The target is a bacterial type II toxin-antitoxin system mRNA interferase toxin of the RelE/StbE family.

Target sequence: MVLFLTKTFQKNFQKLPKNIQTKVENSLRKIHLNPYTGKKLLGELEGEFSFRLGKYRIIYFIYREKNIWIETVRHRKDVYKKK

Starting binder, a nanobody, numbered sequentially along its chain: QVQLQESGGGLVQAGGSLRLTCALSERSIGPNALGWFRQPPGKEREFVASLILLFKSAHYTDSVKGRFTISRDNAENTLYLQMNSLKTEDTAVYYCAASLSLFFSENEPNVYWGQGTQVTVSS

A model of the two together, with the target as the first chain:
């Protein structure tokens, strides 16, 4: 399985509190080992997954060749907000 | 494509130091991870160290922790492996590697390899 980061994720990562930033690498390692460990999302985010990191959520999807795309990281209250 | 070229290998006495250098020729796609692997005589290639670029974090195999240091010079697009307190068990061909994935996997098509540089540690 190959894990890719989007530019959107990288920008959102830089905005995280430092104590959360230091935990993101371990979260991505867990997603890499088992991409189905996150919660499946419903509604307009159907087909995407959410991995819990305290009050934040890492949003990602799995593409048919088992490519993992890390799309964004947001506060739990903002997961369904549109930009 | 990423092209990798190692240098700095050689013969060194046990307890000595050596610094390996890896020049990356192009970053048009930009890797997410850089690393060093080694192949001891008669053994399979094994992980030594990696540097995950976004996190600026270094990871090491247990046998080299505290002795080896991976680092990068962005201005010269160069990866280093500083090897201190060398042991005869460190004798191997050392390979520089670049991954488009965030994490290395030897079975991944997104890993690019150098041709290797020989390190020989004599007692």
């Amino acid at each position: 399985m190959v894990l890719f980061l989007t530019k959107t994720f990288q920008k959102n990562f830089q905005k995280l509190p430092k104590n959360i930033q230091t935990k993101v690498e371990n979260s991505l390692r867990k997603i890499h080992l088992n991409p189905y460990t996150g919660k499946k999302l419903l509604g307009e985010l159907e087909g995407e997954f959410s991995f819990r990191l305290g009050k934040y959520r890492i949003i990602y999807f799995i593409y048919r060749e088992k490519n993992i795309w890390i799309e964004t990281v947001r506060h739990r209250k903002d997961v369904y907000k549109k930009k | 494509q990423v092209q990798l070229q190692e240098s700095g290998g050689g013969l060194v006495q046990a307890g000595g130091s050596l610094r390996l250098t890896c020049a990356l020729s192009e970053r048009s796609i930009g890797p997410n991870a850089l690393g060093w692997f080694r192949q001891p005589p008669g053994k399979e290639r094994e992980f030594v160290a990696s540097l995950i670029l976004l996190f600026k974090s270094a990871h090491y195999t247990d046998s080299v922790k505290g002795r080896f240091t991976i680092s990068r010079d962005n201005a010269e697009n160069t990866l280093y492996l500083q090897m201190n307190s060398l042991k005869t068990e460190d004798t191997a061909v050392y390979y520089c590697a670049a991954s488009l994935s965030l994490f290395f996997s030897e079975n991944e098509p997104n890993v690019y390899w150098g041709q290797g540089t020989q390190v020989t540690v004599s007692s």

Every verdict on binding below rests on a computed prediction about the interface, and the structures are computed as well; nothing here is measured.

The first variant carries L54I. Leu54 sits in the binder's CDR2 loop, where its side chain rests against Leu5 and Phe13 of the target. With L54I in place, the binder appears to match the parent, so the starting sequence stays the parent. In the model Ile54 keeps both neighbors and also reaches target Gln10. The likely reason for so little change is that leucine and isoleucine are equally greasy and nearly the same size; only the branching differs.

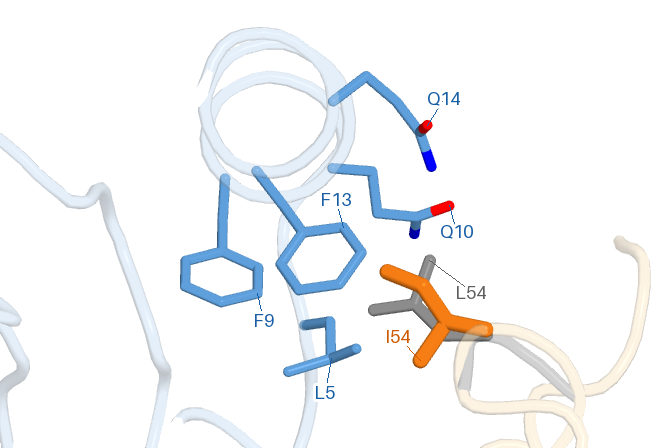
Close-up of L54I, with the old side chain in gray, the new one in orange and the target's residues, among them Leu5, Phe9 and Phe13, in blue. These views use one predicted model apiece and draw its polar contacts as dashes; the text goes by what most predictions agree on, which may be fewer bonds.

Next is L100F, near the start of the long CDR3 loop. Leu100 of the binder only grazes target Phe4. Were the binder to take on L100F, the predicted result would be no change in binding, and the parent is kept. Phe100 has no more than the same glancing contact with Phe4. A bigger aromatic side chain probably adds little when it finds no new surface to cover.

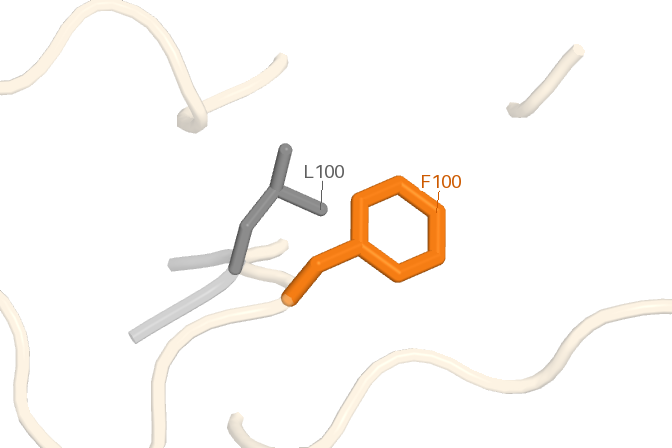
Close-up of L100F, with no target residue near enough to be drawn.

The next variant pairs two CDR3 mutations, S101I + F103E. Ser101 lies against target Val2, and its side chain hydrogen-bonds to the backbone of target Leu3. Phe103 covers target Leu28, Arg29 and His32. Adding S101I + F103E to the binder should make binding much weaker, by prediction, and the parent is unchanged. The model no longer places either new side chain with confidence, so there are no new contacts to read. Swapping a greasy ring for a negative charge beside Leu28 is a plausible cause, but the two mutations are not separated here.

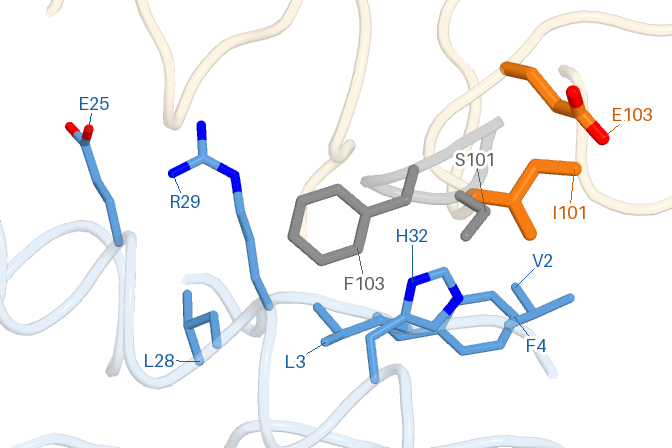
Close-up of S101I + F103E, with target residues including Val2, Leu3, Leu28, Arg29 and His32.

L54I returns, this time with a CDR3 partner: L54I + L102V. Leu54 touches target Leu5 and Phe13 as before. Leu102 pairs backbone to backbone with target Leu3 through a hydrogen bond, while its side chain covers Leu3, Leu5 and Leu28. L54I + L102V is predicted to strengthen binding to the target, and this variant becomes the parent. Ile54 now meets Leu5, Phe9, Gln10 and Phe13. Val102 keeps the backbone hydrogen bond and its grip on Leu3 and Leu5, but gives up Leu28. Elsewhere, the binder's Asn32 comes to rest on Leu5 and its Leu100 on Phe4. Since L54I alone is flat, the gain seems to need L102V, perhaps because the smaller valine lets neighboring residues settle closer. L102V is never tried by itself, so the pair shares the credit.

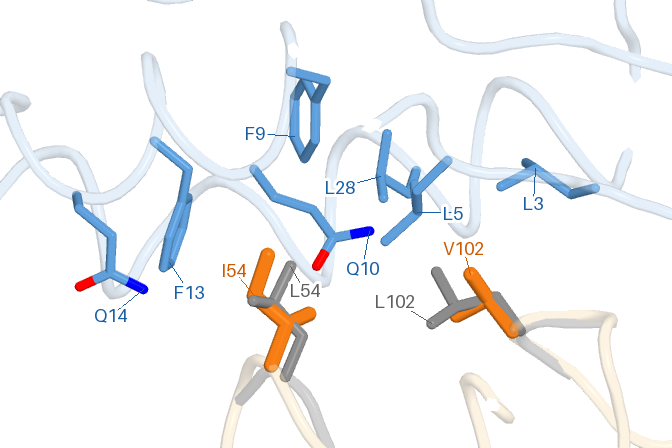
Close-up of L54I + L102V, with target residues including Leu3, Leu5, Phe9, Gln10 and Phe13.

The variant S57T + V102S touches both CDR2 and CDR3. Ser57 hydrogen-bonds to target Glu25. Val102 holds its backbone hydrogen bond with target Leu3 and nestles against Leu3 and Leu5. Computed S57T + V102S vs. the parent; outcome strongly negative for binding. The parent stands. Neither new residue is placed reliably by the model. Serine is polar and small, a poor match for two leucines, which may account for much of the loss; S57T is the milder change, but its share is unknown.

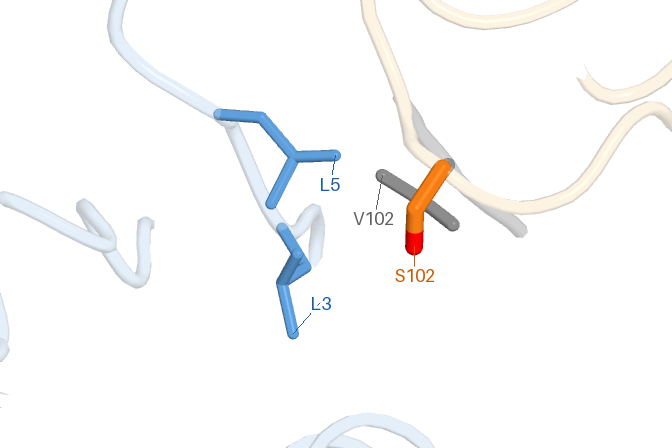
Close-up of V102S, with target residues Leu3 and Leu5.

S101R is a single mutation in CDR3. Ser101 sits on target Val2 and its side chain hydrogen-bonds to the backbone of Leu3. The binder bearing S101R is predicted to engage the target far less tightly than the parent does, so the parent carries on. The model gives no trustworthy position for Arg101. The likely trouble is a long, charged side chain arriving where a small one fits, next to greasy Val2.

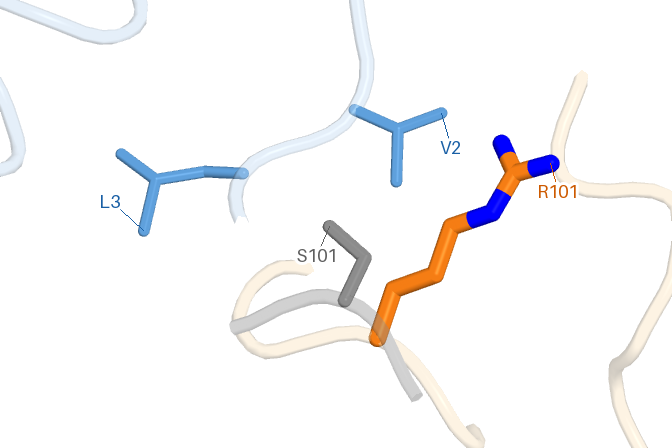
Close-up of S101R, with target residues Val2 and Leu3.

In CDR2, I52R replaces a residue with only slight contact: Ile52 just brushes target Glu25 and Arg29. With I52R in place, the binder appears to underperform the parent by a wide margin, and the mutation is dropped. The model cannot settle Arg52. The nearby Glu25 could in principle welcome a positive charge, but Arg29 carries the same charge as the newcomer, and the added bulk may not fit.

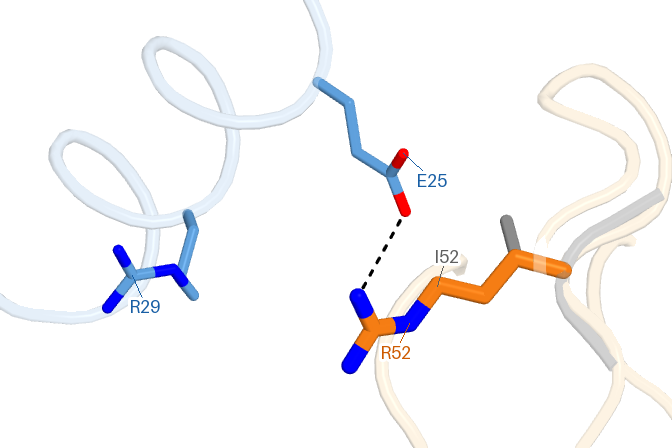
Close-up of I52R, with target residues Glu25 and Arg29.

F55L + L100T again spans two loops. Phe55, in CDR2, lies among target Phe13, Val24, Glu25 and Leu28. Leu100, in CDR3, leans on target Phe4. Were the binder to take on F55L + L100T, the predicted result would be a large loss of binding; the parent remains. Neither replacement gets a dependable position. Leucine is greasy but lacks the flat ring of phenylalanine, so it probably fills the space between the target's helices less well. How much L100T adds to the damage cannot be told.

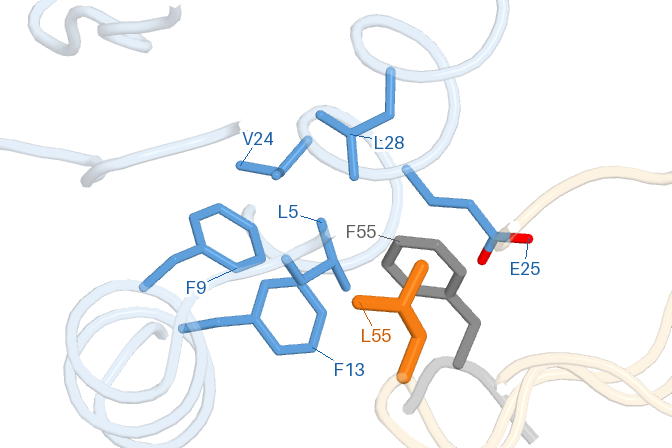
Close-up of F55L, with target residues including Phe13, Val24, Glu25 and Leu28.

I54L + F103W is the next pair. Ile54 touches target Leu5, Phe9, Gln10 and Phe13 from CDR2, and Phe103 covers target Leu3, Leu28, Arg29 and His32 from CDR3. Adding I54L + F103W to the binder should make binding weaker, according to the prediction, and the parent is retained. Leu54 keeps only Phe9 and Phe13, while Trp103 holds all four of the old partners. Around them, the binder's Leu100 leaves Phe4, and Ser101 gains Phe4 but loses its hydrogen bond to the backbone of Leu3. The larger tryptophan may be nudging the loop, though the two mutations are not told apart.

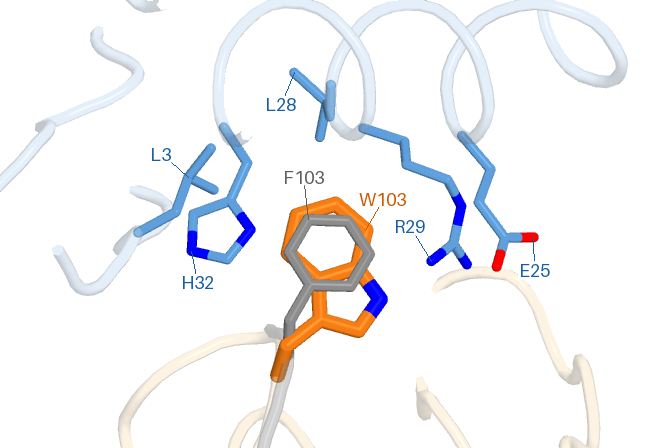
Close-up of F103W, with target residues including Leu3, Leu28, Arg29 and His32.

N32K + V111D joins CDR1 with the far end of CDR3. Asn32 rests on target Leu5; Val111 has no lasting contact with the target. N32K + V111D is predicted to weaken binding to the target, and the parent is not replaced. Lys32 loses Leu5 and merely skims Gln10, and Asp111 still meets nothing. The binder's Leu100 also parts from Phe4, and Ser101 from the backbone of Leu3. A charged lysine is a poor companion for Leu5, which may explain part of this, but V111D could contribute too.

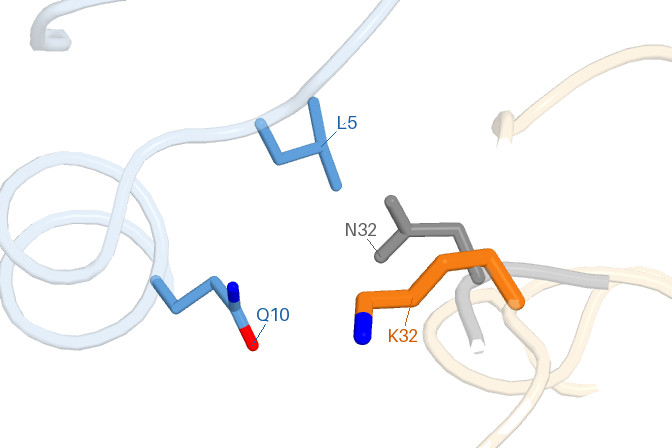
Close-up of N32K, with target residues Leu5 and Gln10.

P31G + S101E follows. Pro31, in CDR1, makes no stable contact with the target. Ser101 still rests on target Val2 and hydrogen-bonds through its side chain to the backbone of Leu3. Computed P31G + S101E vs. the parent; outcome strongly negative for binding. The parent holds its place. Glu101 stays against Val2 but no longer bonds to Leu3, and Gly31 touches nothing. A negative charge pressed against a greasy valine is a likely penalty, with any effect of P31G left open.

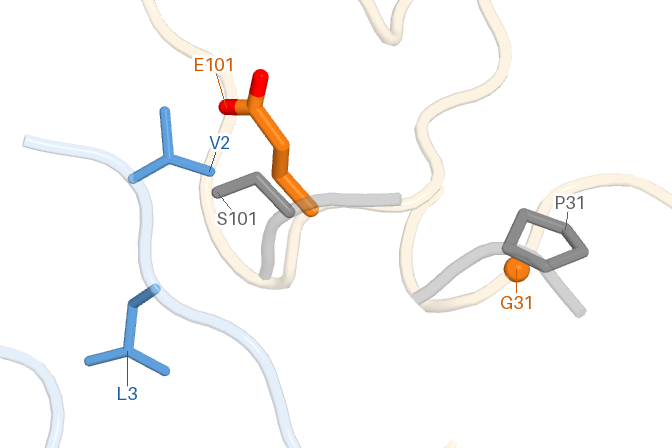
Close-up of P31G + S101E, with target residues Val2 and Leu3.

F55R tests CDR2 position 55 by itself. Phe55 is the ring set among target Phe13, Val24, Glu25 and Leu28. The binder bearing F55R is predicted to engage the target far less tightly than the parent does, and the parent goes forward unaltered. Arg55 has no reliable position in the model. Glu25 offers an opposite charge, but that apparently does not repay placing a charged group among Phe13, Val24 and Leu28.

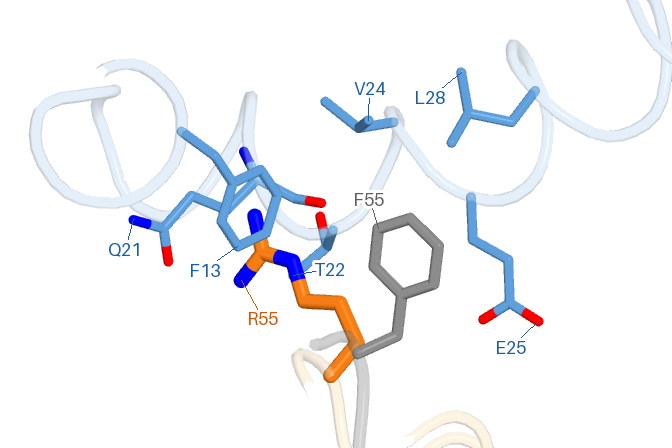
Close-up of F55R, with the variant laid onto the earlier design's pose and target residues including Phe13, Val24, Glu25 and Leu28.

F55Y is a gentler mutation at the same position. Phe55 has the same four target neighbors: Phe13, Val24, Glu25 and Leu28. With F55Y in place, the binder appears to underperform the parent, again by a large margin, and phenylalanine stays in the parent. Tyr55 is not placed with confidence either. Tyrosine keeps the ring and adds one hydroxyl, so the simplest reading is that even this small polar group is unwelcome in such greasy surroundings.

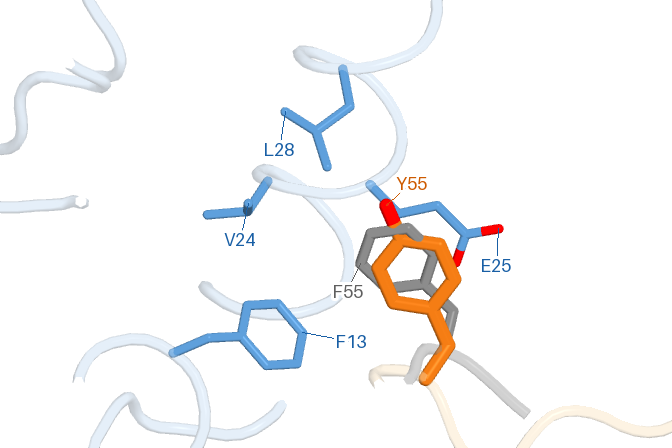
Close-up of F55Y, with target residues Phe13, Val24, Glu25 and Leu28.

S101G cuts CDR3 position 101 down to a bare hydrogen. Ser101 touches target Val2 and hydrogen-bonds through its side chain to the backbone of Leu3. Were the binder to take on S101G, the predicted result would be an improvement in binding, and this variant becomes the parent. Gly101 only skims Val2, Leu3 and Phe4. The binder's Pro109 moves onto Val2, while Asn32 loses its hold on Leu5 and Leu100 its hold on Phe4. The contact list, shorter on balance, does not explain the gain; relief from crowding is one possibility, since glycine is the smallest residue.

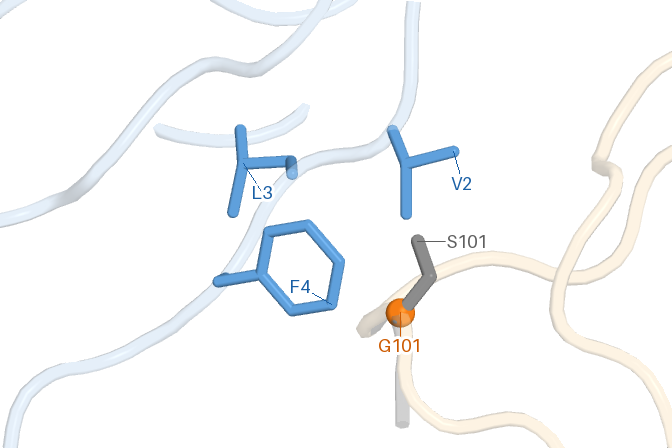
Close-up of S101G, with target residues Val2, Leu3 and Phe4.

G101Y goes the other way in size. Gly101 has only faint contact with target Val2, Leu3 and Phe4. Adding G101Y to the binder should make binding weaker, by prediction, so glycine stays in the parent. Tyr101 does reach Val2 and Phe4, and the binder's Pro109 comes away from Val2. More contact at this position does not bring better predicted binding, and the bulk of the ring is the probable cost.

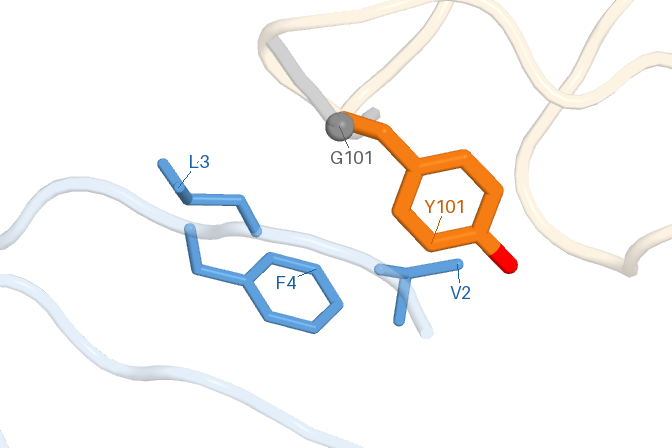
Close-up of G101Y, with target residues Val2, Leu3 and Phe4.

E108V lies further along CDR3. Glu108 leans on target Val2 and hydrogen-bonds to target His32. E108V is predicted to leave binding to the target unchanged, and the parent keeps its glutamate. Val108 makes no lasting contact with the target. Both of the old interactions vanish at no visible cost, which suggests they contribute little.

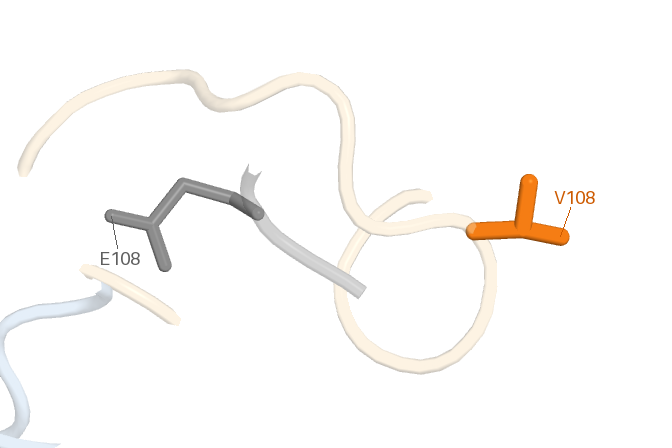
Close-up of E108V, with the old binder laid onto the new pose and no target residue near enough to be drawn.

S57Y + H59E changes two polar residues in CDR2. Ser57 hydrogen-bonds to target Glu25, and His59 hydrogen-bonds to both Glu25 and Arg29. Computed S57Y + H59E vs. the parent; outcome strongly negative for binding. The parent is left as it is. Tyr57 lies against Glu25, and Glu59 forms a salt bridge with Arg29 but brings its negative charge close to Glu25. The binder's Phe55 also loses Val24. Repulsion between the two glutamates is a reasonable suspect, one that the salt bridge does not seem to offset, though S57Y may share the blame.

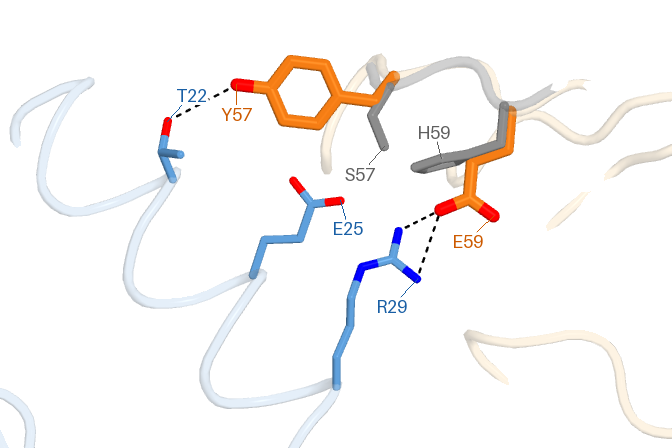
Close-up of S57Y + H59E, with target residues Thr22, Glu25 and Arg29.

N32H + L100I alters CDR1 and CDR3 together. Asn32 lightly brushes target Leu5 and Gln10, and Leu100 does the same to target Phe4. The binder bearing N32H + L100I is predicted to engage the target less tightly than the parent does, and the parent persists. His32 now sits on Leu5 and Ile100 on Phe4, while the binder's Pro109 leaves Val2. Two contacts firm up and one goes, so the contacts do not account for the loss.

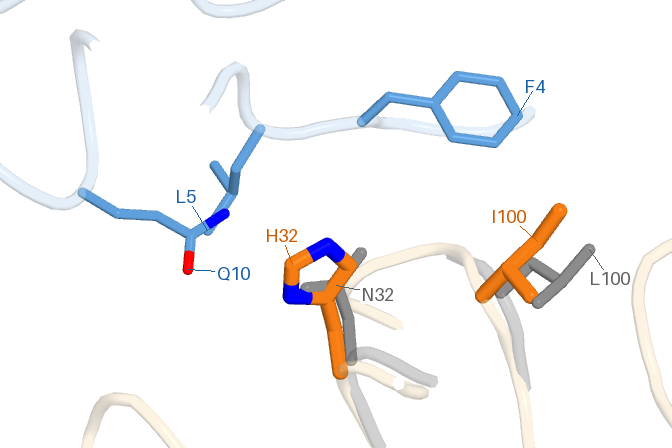
Close-up of N32H + L100I, with target residues Phe4, Leu5 and Gln10.

P31I + L100R works on the same two loops. Pro31 does not touch the target, and Leu100 has only a light brush with target Phe4. With P31I + L100R in place, the binder appears to outbind the parent, and it takes over as the parent. Arg100 now lies against Phe4, Ile31 still touches nothing, and the binder's Pro109 again leaves Val2. Arginine's long, positively charged side chain can pair well with an aromatic ring, which may help here, but P31I is not tested alone and could matter indirectly.

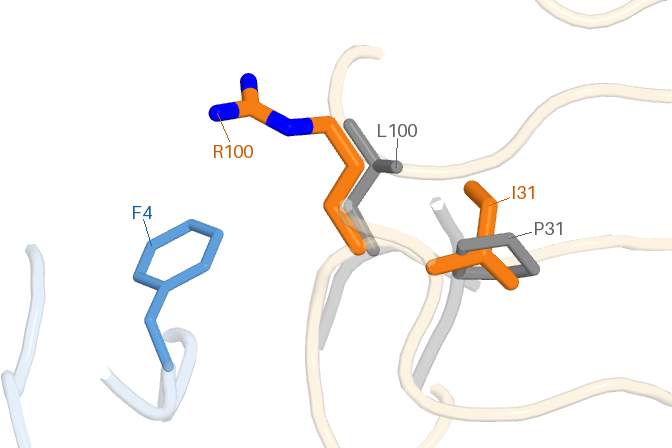
Close-up of P31I + L100R, with target residue Phe4.

This last parent is the overall best, and is predicted to bind far better than the starting design. It differs from the start by P31I, L54I, L100R, S101G and L102V.

Final binder: QVQLQESGGGLVQAGGSLRLTCALSERSIGINALGWFRQPPGKEREFVASLILIFKSAHYTDSVKGRFTISRDNAENTLYLQMNSLKTEDTAVYYCAASRGVFFSENEPNVYWGQGTQVTVSS

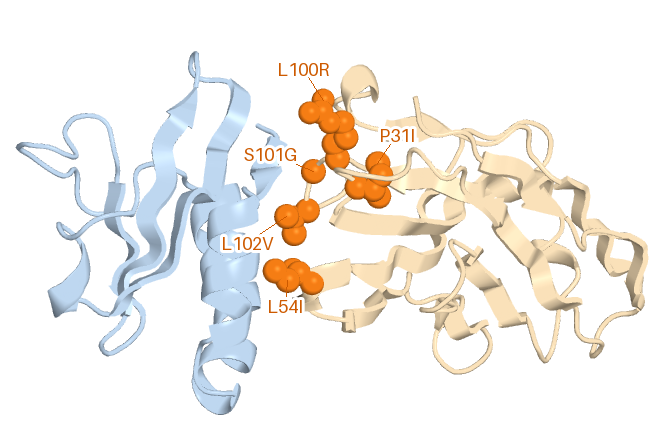
The whole final complex, with the target in pale blue, the binder in pale orange and the side chains that differ from the start as orange spheres.

Taken together, the predictions favor a binder that sets greasy side chains against the target's two helices and its first strand, with a few polar partners at the rim. Position 55 is the firmest lesson: phenylalanine belongs among target Phe13, Val24, Glu25 and Leu28, since arginine and tyrosine each cost a great deal alone, and leucine does so in company. Position 54 wants a greasy residue near Leu5 and Phe13, with leucine and isoleucine equal when swapped alone in the starting design. Position 102 favors compact, greasy valine against Leu3 and Leu5, and serine looks poor there, though both were tried only alongside other mutations.

Position 101 should stay small. Glycine is best, and arginine and tyrosine lose by themselves. Position 103 is best left as phenylalanine against Leu3, Leu28, Arg29 and His32; glutamate and tryptophan both come with losses, neither in isolation. At position 100, arginine against Phe4 is promising but shares its credit with P31I, while phenylalanine gives no gain.

Near Glu25 and Arg29, the predictions favor keeping Ser57 and His59, which hydrogen-bond there, and avoiding a negative charge beside Glu25. Arginine at position 52 is also best avoided. Asn32 is the safer choice near Leu5, as lysine and histidine each appear in weaker pairs, while position 108 seems free to vary. Last, a longer list of contacts is a poor guide by itself: glycine at 101 gains while touching less, and tyrosine there loses while touching more.